Substitutions in a minibinder against Dictyoglomus YbeY

The target is the endoribonuclease YbeY from Dictyoglomus.

Target sequence: MSVNIFDLYGCFDKKEEDRVKNFVKEVFKKEGFLPNKYDISVVLVDDEKIRELNSKYRGKDTPTDVLSFSLGKDPKGRIVGEIYISIDTAKIQAKENNKTLIDEVAFLTLHGLLHILGYDHENDEEYEKMEKETKKLISLWR

Starting binder sequence: MSLEEMIEEFKNGGVVFQIALMLYEKFKNESREEKDKLFAQLEEAVKETKDPVNRVRAQIALNLLKKWLN

Predicted structure:
Amino acid sequence: MSVNIFDLYGCFDKKEEDRVKNFVKEVFKKEGFLPNKYDISVVLVDDEKIRELNSKYRGKDTPTDVLSFSLGKDPKGRIVGEIYISIDTAKIQAKENNKTLIDEVAFLTLHGLLHILGYDHENDEEYEKMEKETKKLISLWR
Amino acid sequence: MSLEEMIEEFKNGGVVFQIALMLYEKFKNESREEKDKLFAQLEEAVKETKDPVNRVRAQIALNLLKKWLN
Repeated sequence: MSVNIFDLYGCFDKKEEDRVKNFVKEVFKKEGFLPNKYDISVVLVDDEKIRELNSKYRGKDTPTDVLSFSLGKDPKGRIVGEIYISIDTAKIQAKENNKTLIDEVAFLTLHGLLHILGYDHENDEEYEKMEKETKKLISLWR
Repeated sequence: MSLEEMIEEFKNGGVVFQIALMLYEKFKNESREEKDKLFAQLEEAVKETKDPVNRVRAQIALNLLKKWLN
């Protein structure tokens, strides 16, 4: 309800999807938000689709591993966000780093969540803040 | 913008979050019957959306609208 997973490729079973949903909920809880204060959709896409989104909304004609959109607050005052993850790139990165696909998807989801929550990496100071927060929050994944 | 135009934009992957907000404003004071007719029309529009990503975006927007109007 507050977190929805759209797995267009059937990469995860129900238990795996629930792990990712619970991770998102724990991140928001750690940041001080109850489930009725947000609505997050995580969408697994291929490199072609994420390239199209990146070109259309960011002016970058290239694939990326994750793309997130903060849609602002809805009429109920909830934080609404969408996180698009390239499953193609996630598979490659998981293999290169000796991680499972679900571990990599969880990490990319966290990266997208941090952008929705207002973190950025445009300069060294913002990068360090985001890296510190990543280390803190990734521990909620297992 | 007419209802028919809003539904067509919904299918084509336009600004679907903004369309959902407009439909909320238009229908928030309507009867349950009118809201249910709207939902049926949008559910059909989602099924008719051919591009998988556009269909997901339309489904996300429909889910939000149902939460707002329920």

Structures and outcomes alike are computed, not measured, so each change in binding reflects how favorably a variant's predicted interface is rated.

Round 1 makes the binder substitution Trp68Val, which scores below the incumbent, the starting design. In the binder's fourth helix, Trp68 lies against target Asp74 and Pro75 and donates a hydrogen bond to Asp74. Valine still touches both residues, but its small side chain has no donor, which probably accounts for the loss. Trp68 stays.

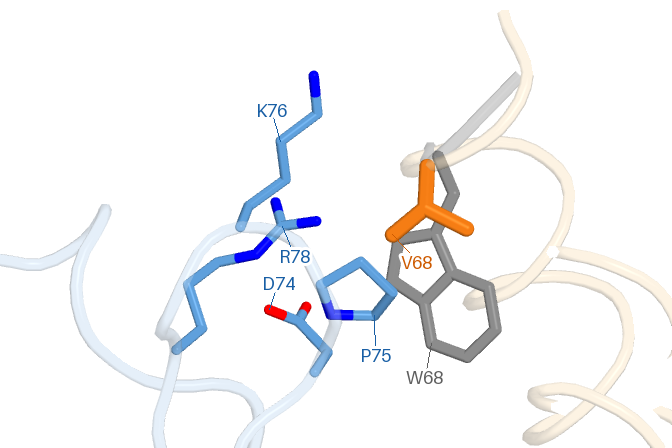
Trp68Val beside target Asp74, Pro75, Lys76 and Arg78, with the old side chain in gray, the new one in orange and target residues in blue. Throughout, dashed lines are the polar contacts of just the one model drawn; the description keeps to bonds found in a majority of the models.

Round 2, Phe27Tyr, scores about level with the incumbent and is not kept. Neither ring at this position in the second helix makes a lasting contact with the target, so the added hydroxyl has no evident partner there. A hydrogen bond appears between the backbone of binder Gly13 and target Lys56, without a net benefit.

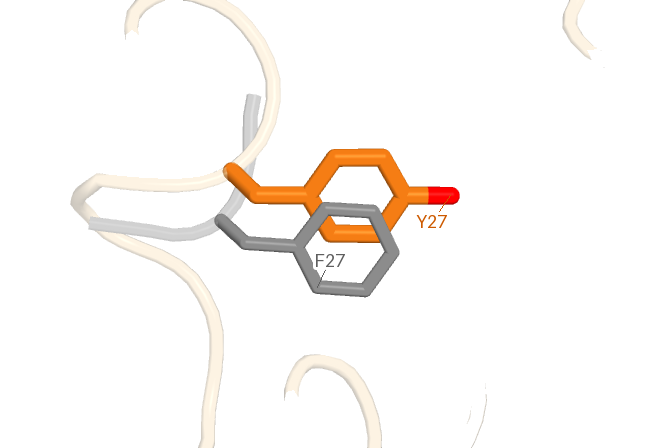
Phe27Tyr, with no target residue near enough to be drawn.

In round 3, Phe17Ala+Pro52Met also scores about the same, leaving the incumbent in place. Alanine in the second helix keeps contact with target Leu71, loses Val80 and forms a backbone hydrogen bond to Glu82. Methionine in the fourth helix settles against target Leu8, which proline only grazes. Other contacts form, while binder Arg57 loses its hydrogen bond to target Tyr57. Gains and losses may cancel, or both substitutions may matter little.

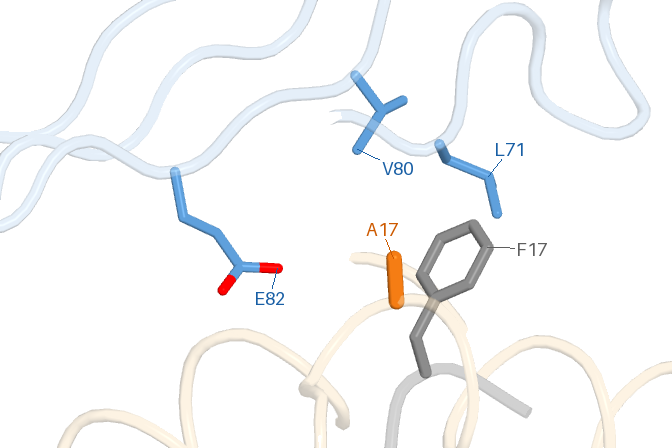
Phe17Ala with target Leu71, Val80 and Glu82.

Round 4 tries Gly14Asp, which scores above the incumbent and replaces it. Glycine in this binder loop scarcely reaches target Tyr57. Aspartate hydrogen-bonds to that tyrosine and forms a salt bridge with its neighbor in the target helix, Lys56. A carboxylate suits a positive charge and a hydroxyl donor set side by side, and this pairing is the likely source of the gain.

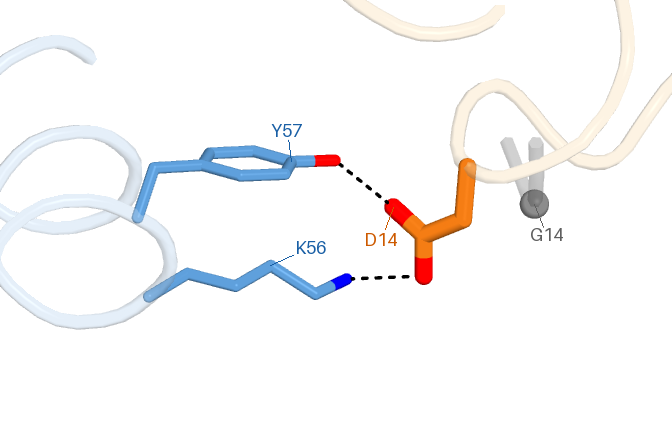
Gly14Asp with target Lys56 and Tyr57.

Round 5, Val15Tyr+Ile60Arg, scores far below the new incumbent. Loop position 15 has no persistent target contact with either side chain. Ile60, in the fourth helix, rests on the target's strands at Phe6, Ser41 and Glu82. Arginine gives up Phe6 while adding hydrogen bonds and salt bridges to target Asp39 and Glu82. These may fail to repay the cost of burying a charge and losing nonpolar contact, although the tyrosine could share the blame.

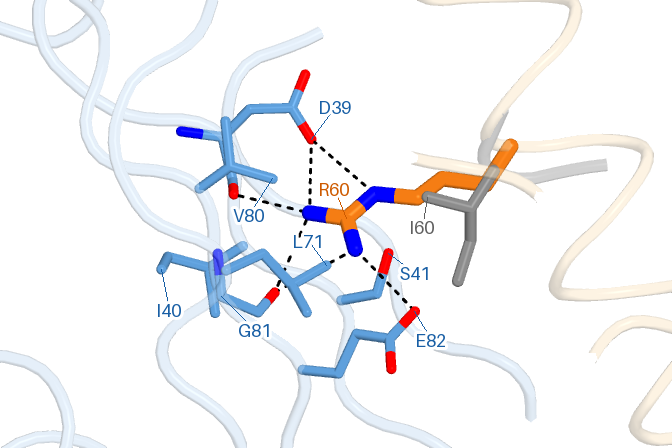
Ile60Arg among target residues including Asp39, Ser41, Gly81 and Glu82.

Arg57His+Leu64Lys, in round 6, likewise scores far below the incumbent. Both positions are in the fourth helix. Binder Arg57 forms a salt bridge with target Glu82 and hydrogen bonds with target Tyr57 and Tyr84. The shorter, mostly neutral histidine hydrogen-bonds to Glu82 and Tyr84 but lacks the bridge and the bond to Tyr57. Lysine turns the leucine's contact with target Asp39 into a salt bridge, which does not rescue the pair. The two effects cannot be separated.

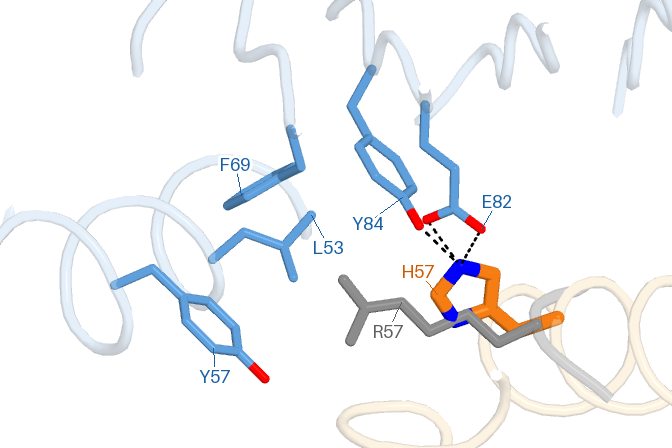
Arg57His with target Leu53, Tyr57, Phe69, Glu82 and Tyr84.

Round 7 tests Val53Thr alone, and it scores far below the incumbent. Both side chains lie against target Lys49 from the fourth helix. Elsewhere, binder Gln59 and Trp68 lose contact with target Phe6 and Lys76 respectively, but the contacts do not explain so large a drop. Threonine exchanges a methyl group for a hydroxyl with little change in shape, which suggests that this site tolerates polarity poorly.

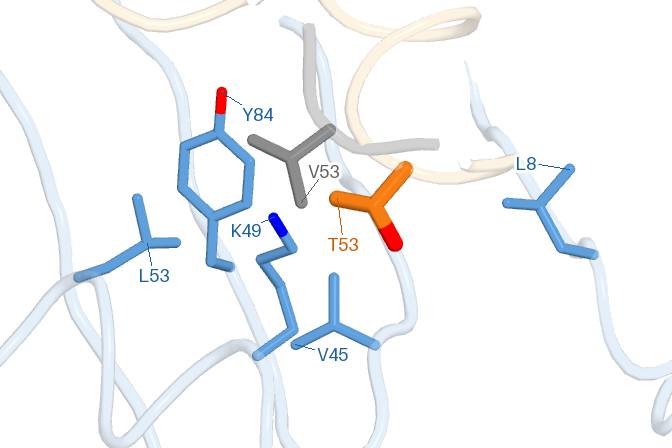
Val53Thr with target Leu8, Val45, Lys49, Leu53 and Tyr84.

With Phe17Leu+Asp51Asn, round 8 scores below the incumbent. Leucine preserves the phenylalanine's contact with target Leu71. Asp51, in a binder loop, forms a salt bridge with target Lys49, a residue the neutral asparagine only brushes. Removing the charge should ease repulsion from nearby target Glu52, but the bridge may be worth more. Its loss is a plausible cause, though neither substitution is tested alone.

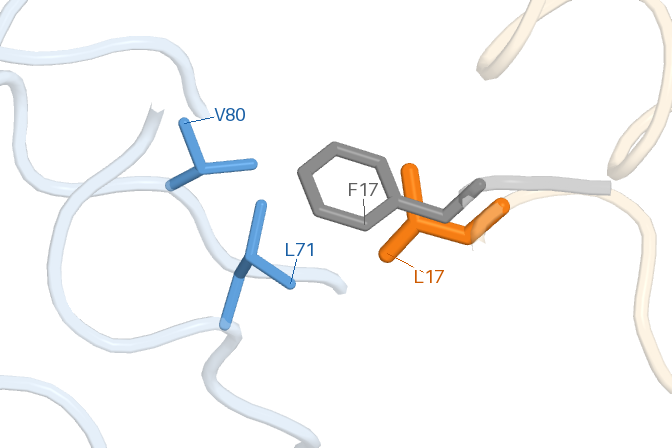
Phe17Leu with target Leu71 and Val80.

Round 9 combines Asp14Leu+Trp68Tyr and scores below the incumbent. The binder adopts a different pose. Leu14 touches target Leu71 in place of the polar links to Lys56 and Tyr57, and Tyr68 leaves the target's Asp74 to Lys76 stretch to hydrogen-bond with the backbone of Asp7. The original residues may together help set the binder's orientation, and both are retained.

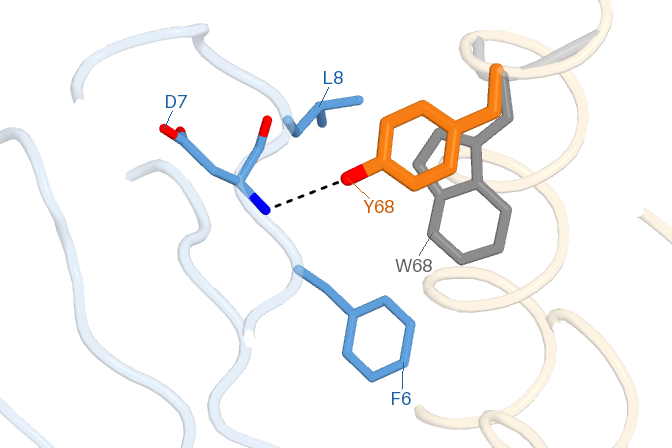
Trp68Tyr near target Phe6, Asp7 and Leu8, with the old binder laid onto the new pose.

In round 10, Arg57Met+Lys67Asp scores about even with the incumbent and is not adopted. Methionine leans on target Tyr84 but gives up the arginine's hydrogen bonds and salt bridge. Farther along the fourth helix, Lys67 bonds to target Asp39 and the Met1 backbone, yet sits close to the like charge of Arg78. Aspartate instead forms salt bridges with target Lys76 and Arg78, plus a backbone hydrogen bond to Lys76. A better charge match at binder position 67 may be offsetting a loss at 57.

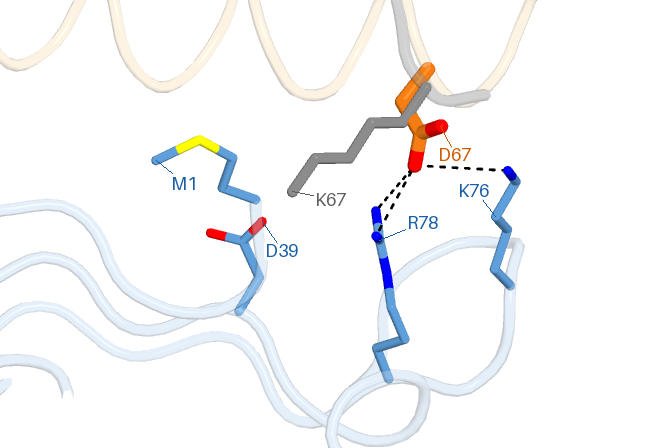
Lys67Asp with target Met1, Asp39, Lys76 and Arg78.

Round 11, Val16Ala+Lys67Asp, scores above the incumbent, and both substitutions are carried forward alongside Asp14. Asp67 again pairs with target Lys76 and Arg78, this time with binder Arg57 retained and resting against target Tyr84. Position 16, in the second helix, has no stable target contact as valine or alanine. Turning repulsion into attraction at 67 is the more visible explanation, but an indirect contribution from Ala16 cannot be excluded.

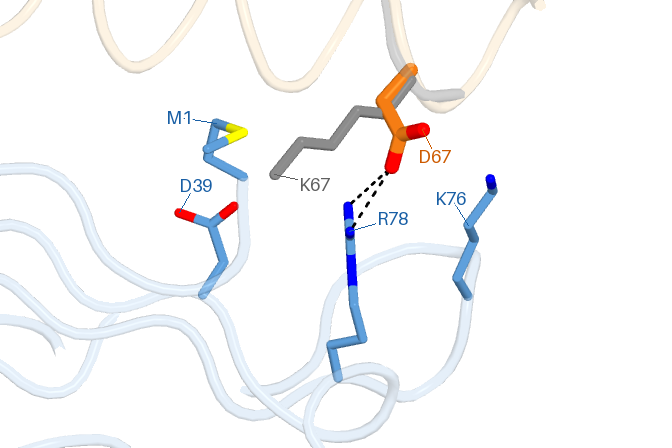
Lys67Asp in the Ala16 variant, with target Met1, Asp39, Lys76 and Arg78.

Round 12 makes Pro52Val, which scores on a par with the new incumbent. Valine contacts target Leu8 and Lys49, where proline just skims Leu8. As with methionine in round 3, extra nonpolar contact here brings no apparent advantage, and Pro52 remains.

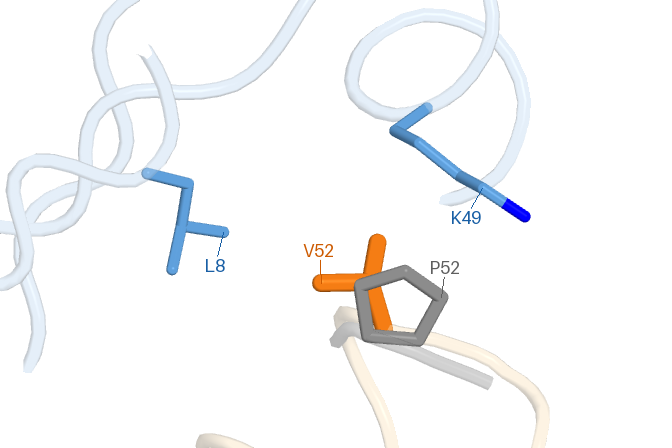
Pro52Val with target Leu8 and Lys49.

Asp14Glu+Val56Ile scores below the incumbent in round 13. Each substitution adds one carbon. Glutamate keeps the salt bridge to target Lys56 and touches Tyr57, but the hydrogen bond to that tyrosine is gone. Isoleucine, in the fourth helix, meets the same hydrophobic target patch as valine: Phe6, Leu8 and Val43. A poorly placed carboxylate or crowding of the patch could each be responsible.

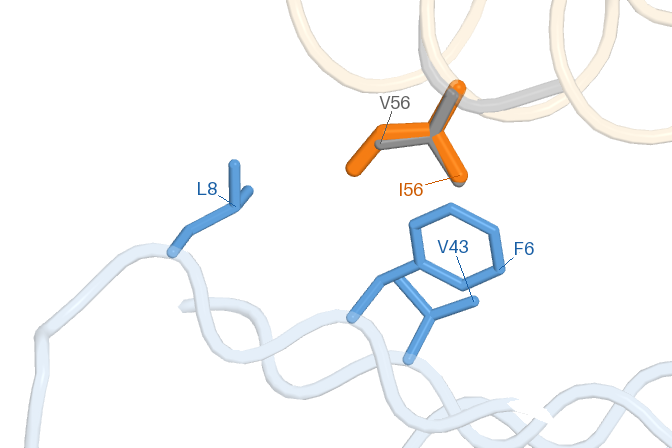
Val56Ile with target Phe6, Leu8 and Val43.

Round 14 tests Asp14Phe, and the variant scores below the incumbent. The ring lies against target Tyr57, but it can supply neither the hydrogen bond to that residue nor the salt bridge to Lys56. With no other substitution present, this suggests that aromatic contact is a poor exchange for the aspartate's polar bonds.

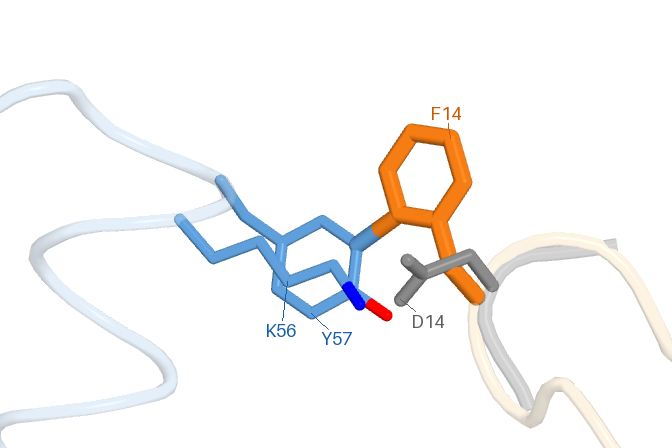
Asp14Phe with target Lys56 and Tyr57.

In round 15, Asp14Tyr also scores below the incumbent. Tyrosine contacts target Tyr57 and makes a backbone hydrogen bond to it, but offers no charge to Lys56. Of the residues tried at binder position 14, only aspartate makes both the salt bridge and the hydrogen bond, which may be why it is preferred.

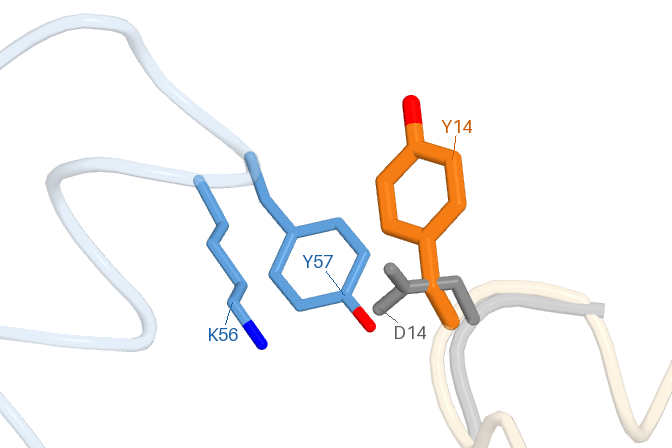
Asp14Tyr with target Lys56 and Tyr57.

Round 16, Phe17Gly+Ile60Tyr, scores far below the incumbent. Glycine gives up the hydrophobic contact with target Leu71 and Val80, making only a backbone hydrogen bond to Glu82, and may also loosen the second helix. Tyrosine keeps contact with target Phe6 and hydrogen-bonds to Asp39 and Ser41. The pose shifts, and binder Asp51, Val56 and Arg57 lose their links to target Lys49, Val43 and Tyr57 respectively. Together with round 5, this hints that long polar side chains fit badly at 60, though neither round isolates that position.

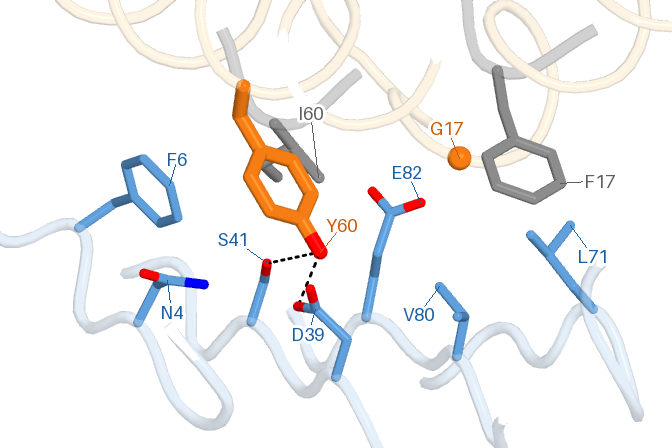
Phe17Gly+Ile60Tyr among target residues including Phe6, Asp39, Ser41, Leu71, Val80 and Glu82.

Round 17 tries Arg57Ile+Asp67Gln, which scores far below the incumbent. Isoleucine touches target Tyr84 but cannot reproduce the arginine's polar bonds. Glutamine hydrogen-bonds to target Arg78 in place of the salt bridges to Lys76 and Arg78, and binder Asp14 loses its hydrogen bond to target Tyr57. Unlike round 10, this variant has no new charge pairing to offset the loss of arginine, which may explain the large drop.

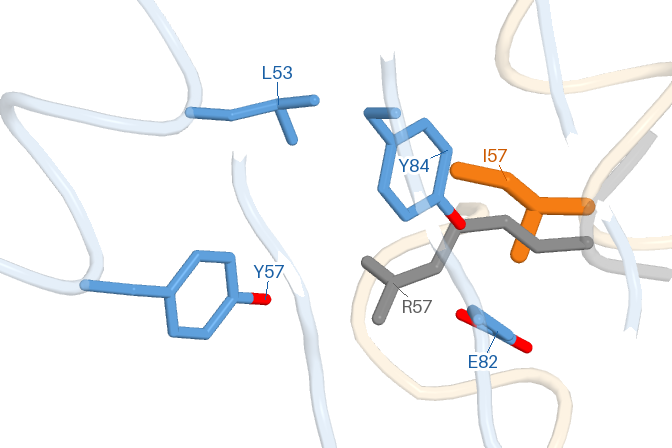
Arg57Ile with target Leu53, Tyr57, Glu82 and Tyr84.

The best design overall is the incumbent from round 11, carrying Gly14Asp+Val16Ala+Lys67Asp. It scores far above the starting design, and its interface is predicted with confidence.

Final binder sequence: MSLEEMIEEFKNGDVAFQIALMLYEKFKNESREEKDKLFAQLEEAVKETKDPVNRVRAQIALNLLKDWLN

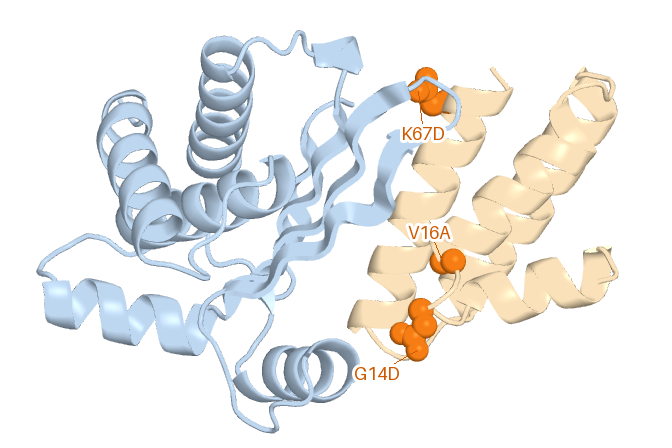
The whole final complex, with the target in pale blue, the binder in pale orange and the side chains of binder Asp14, Ala16 and Asp67 as orange spheres.

The predictions favor a binder whose fourth helix presents compact nonpolar side chains: Val53 against target Lys49, Val56 on target Phe6, Leu8 and Val43, and Ile60 over target Phe6, Ser41 and Glu82. The case for Val53 is the most direct, since threonine alone costs so much. Trp68 supplies a broad ring and a hydrogen bond donor at target Asp74 to Lys76, and is favored over valine. Binder Phe17 covers target Leu71 and Val80, although one paired variant tolerates alanine there. Binder Leu21 and Tyr24 contact target Pro75 and remain untested.

Around these contacts, the predictions favor matched charges. Binder Asp14, facing target Lys56 and Tyr57, has the firmest support. Paired substitutions also point to Asp51 for target Lys49, Arg57 for target Glu82 and the nearby tyrosines, and Asp67 for target Lys76 and Arg78. The changes tried at binder positions 27 and 52 bring no predicted gain. For predicted binding, the things to avoid are a polar group at 53, an aromatic residue at 14 and, less certainly, long polar side chains at 60 or removal of the matched charges, even when the replacement makes new hydrogen bonds of its own.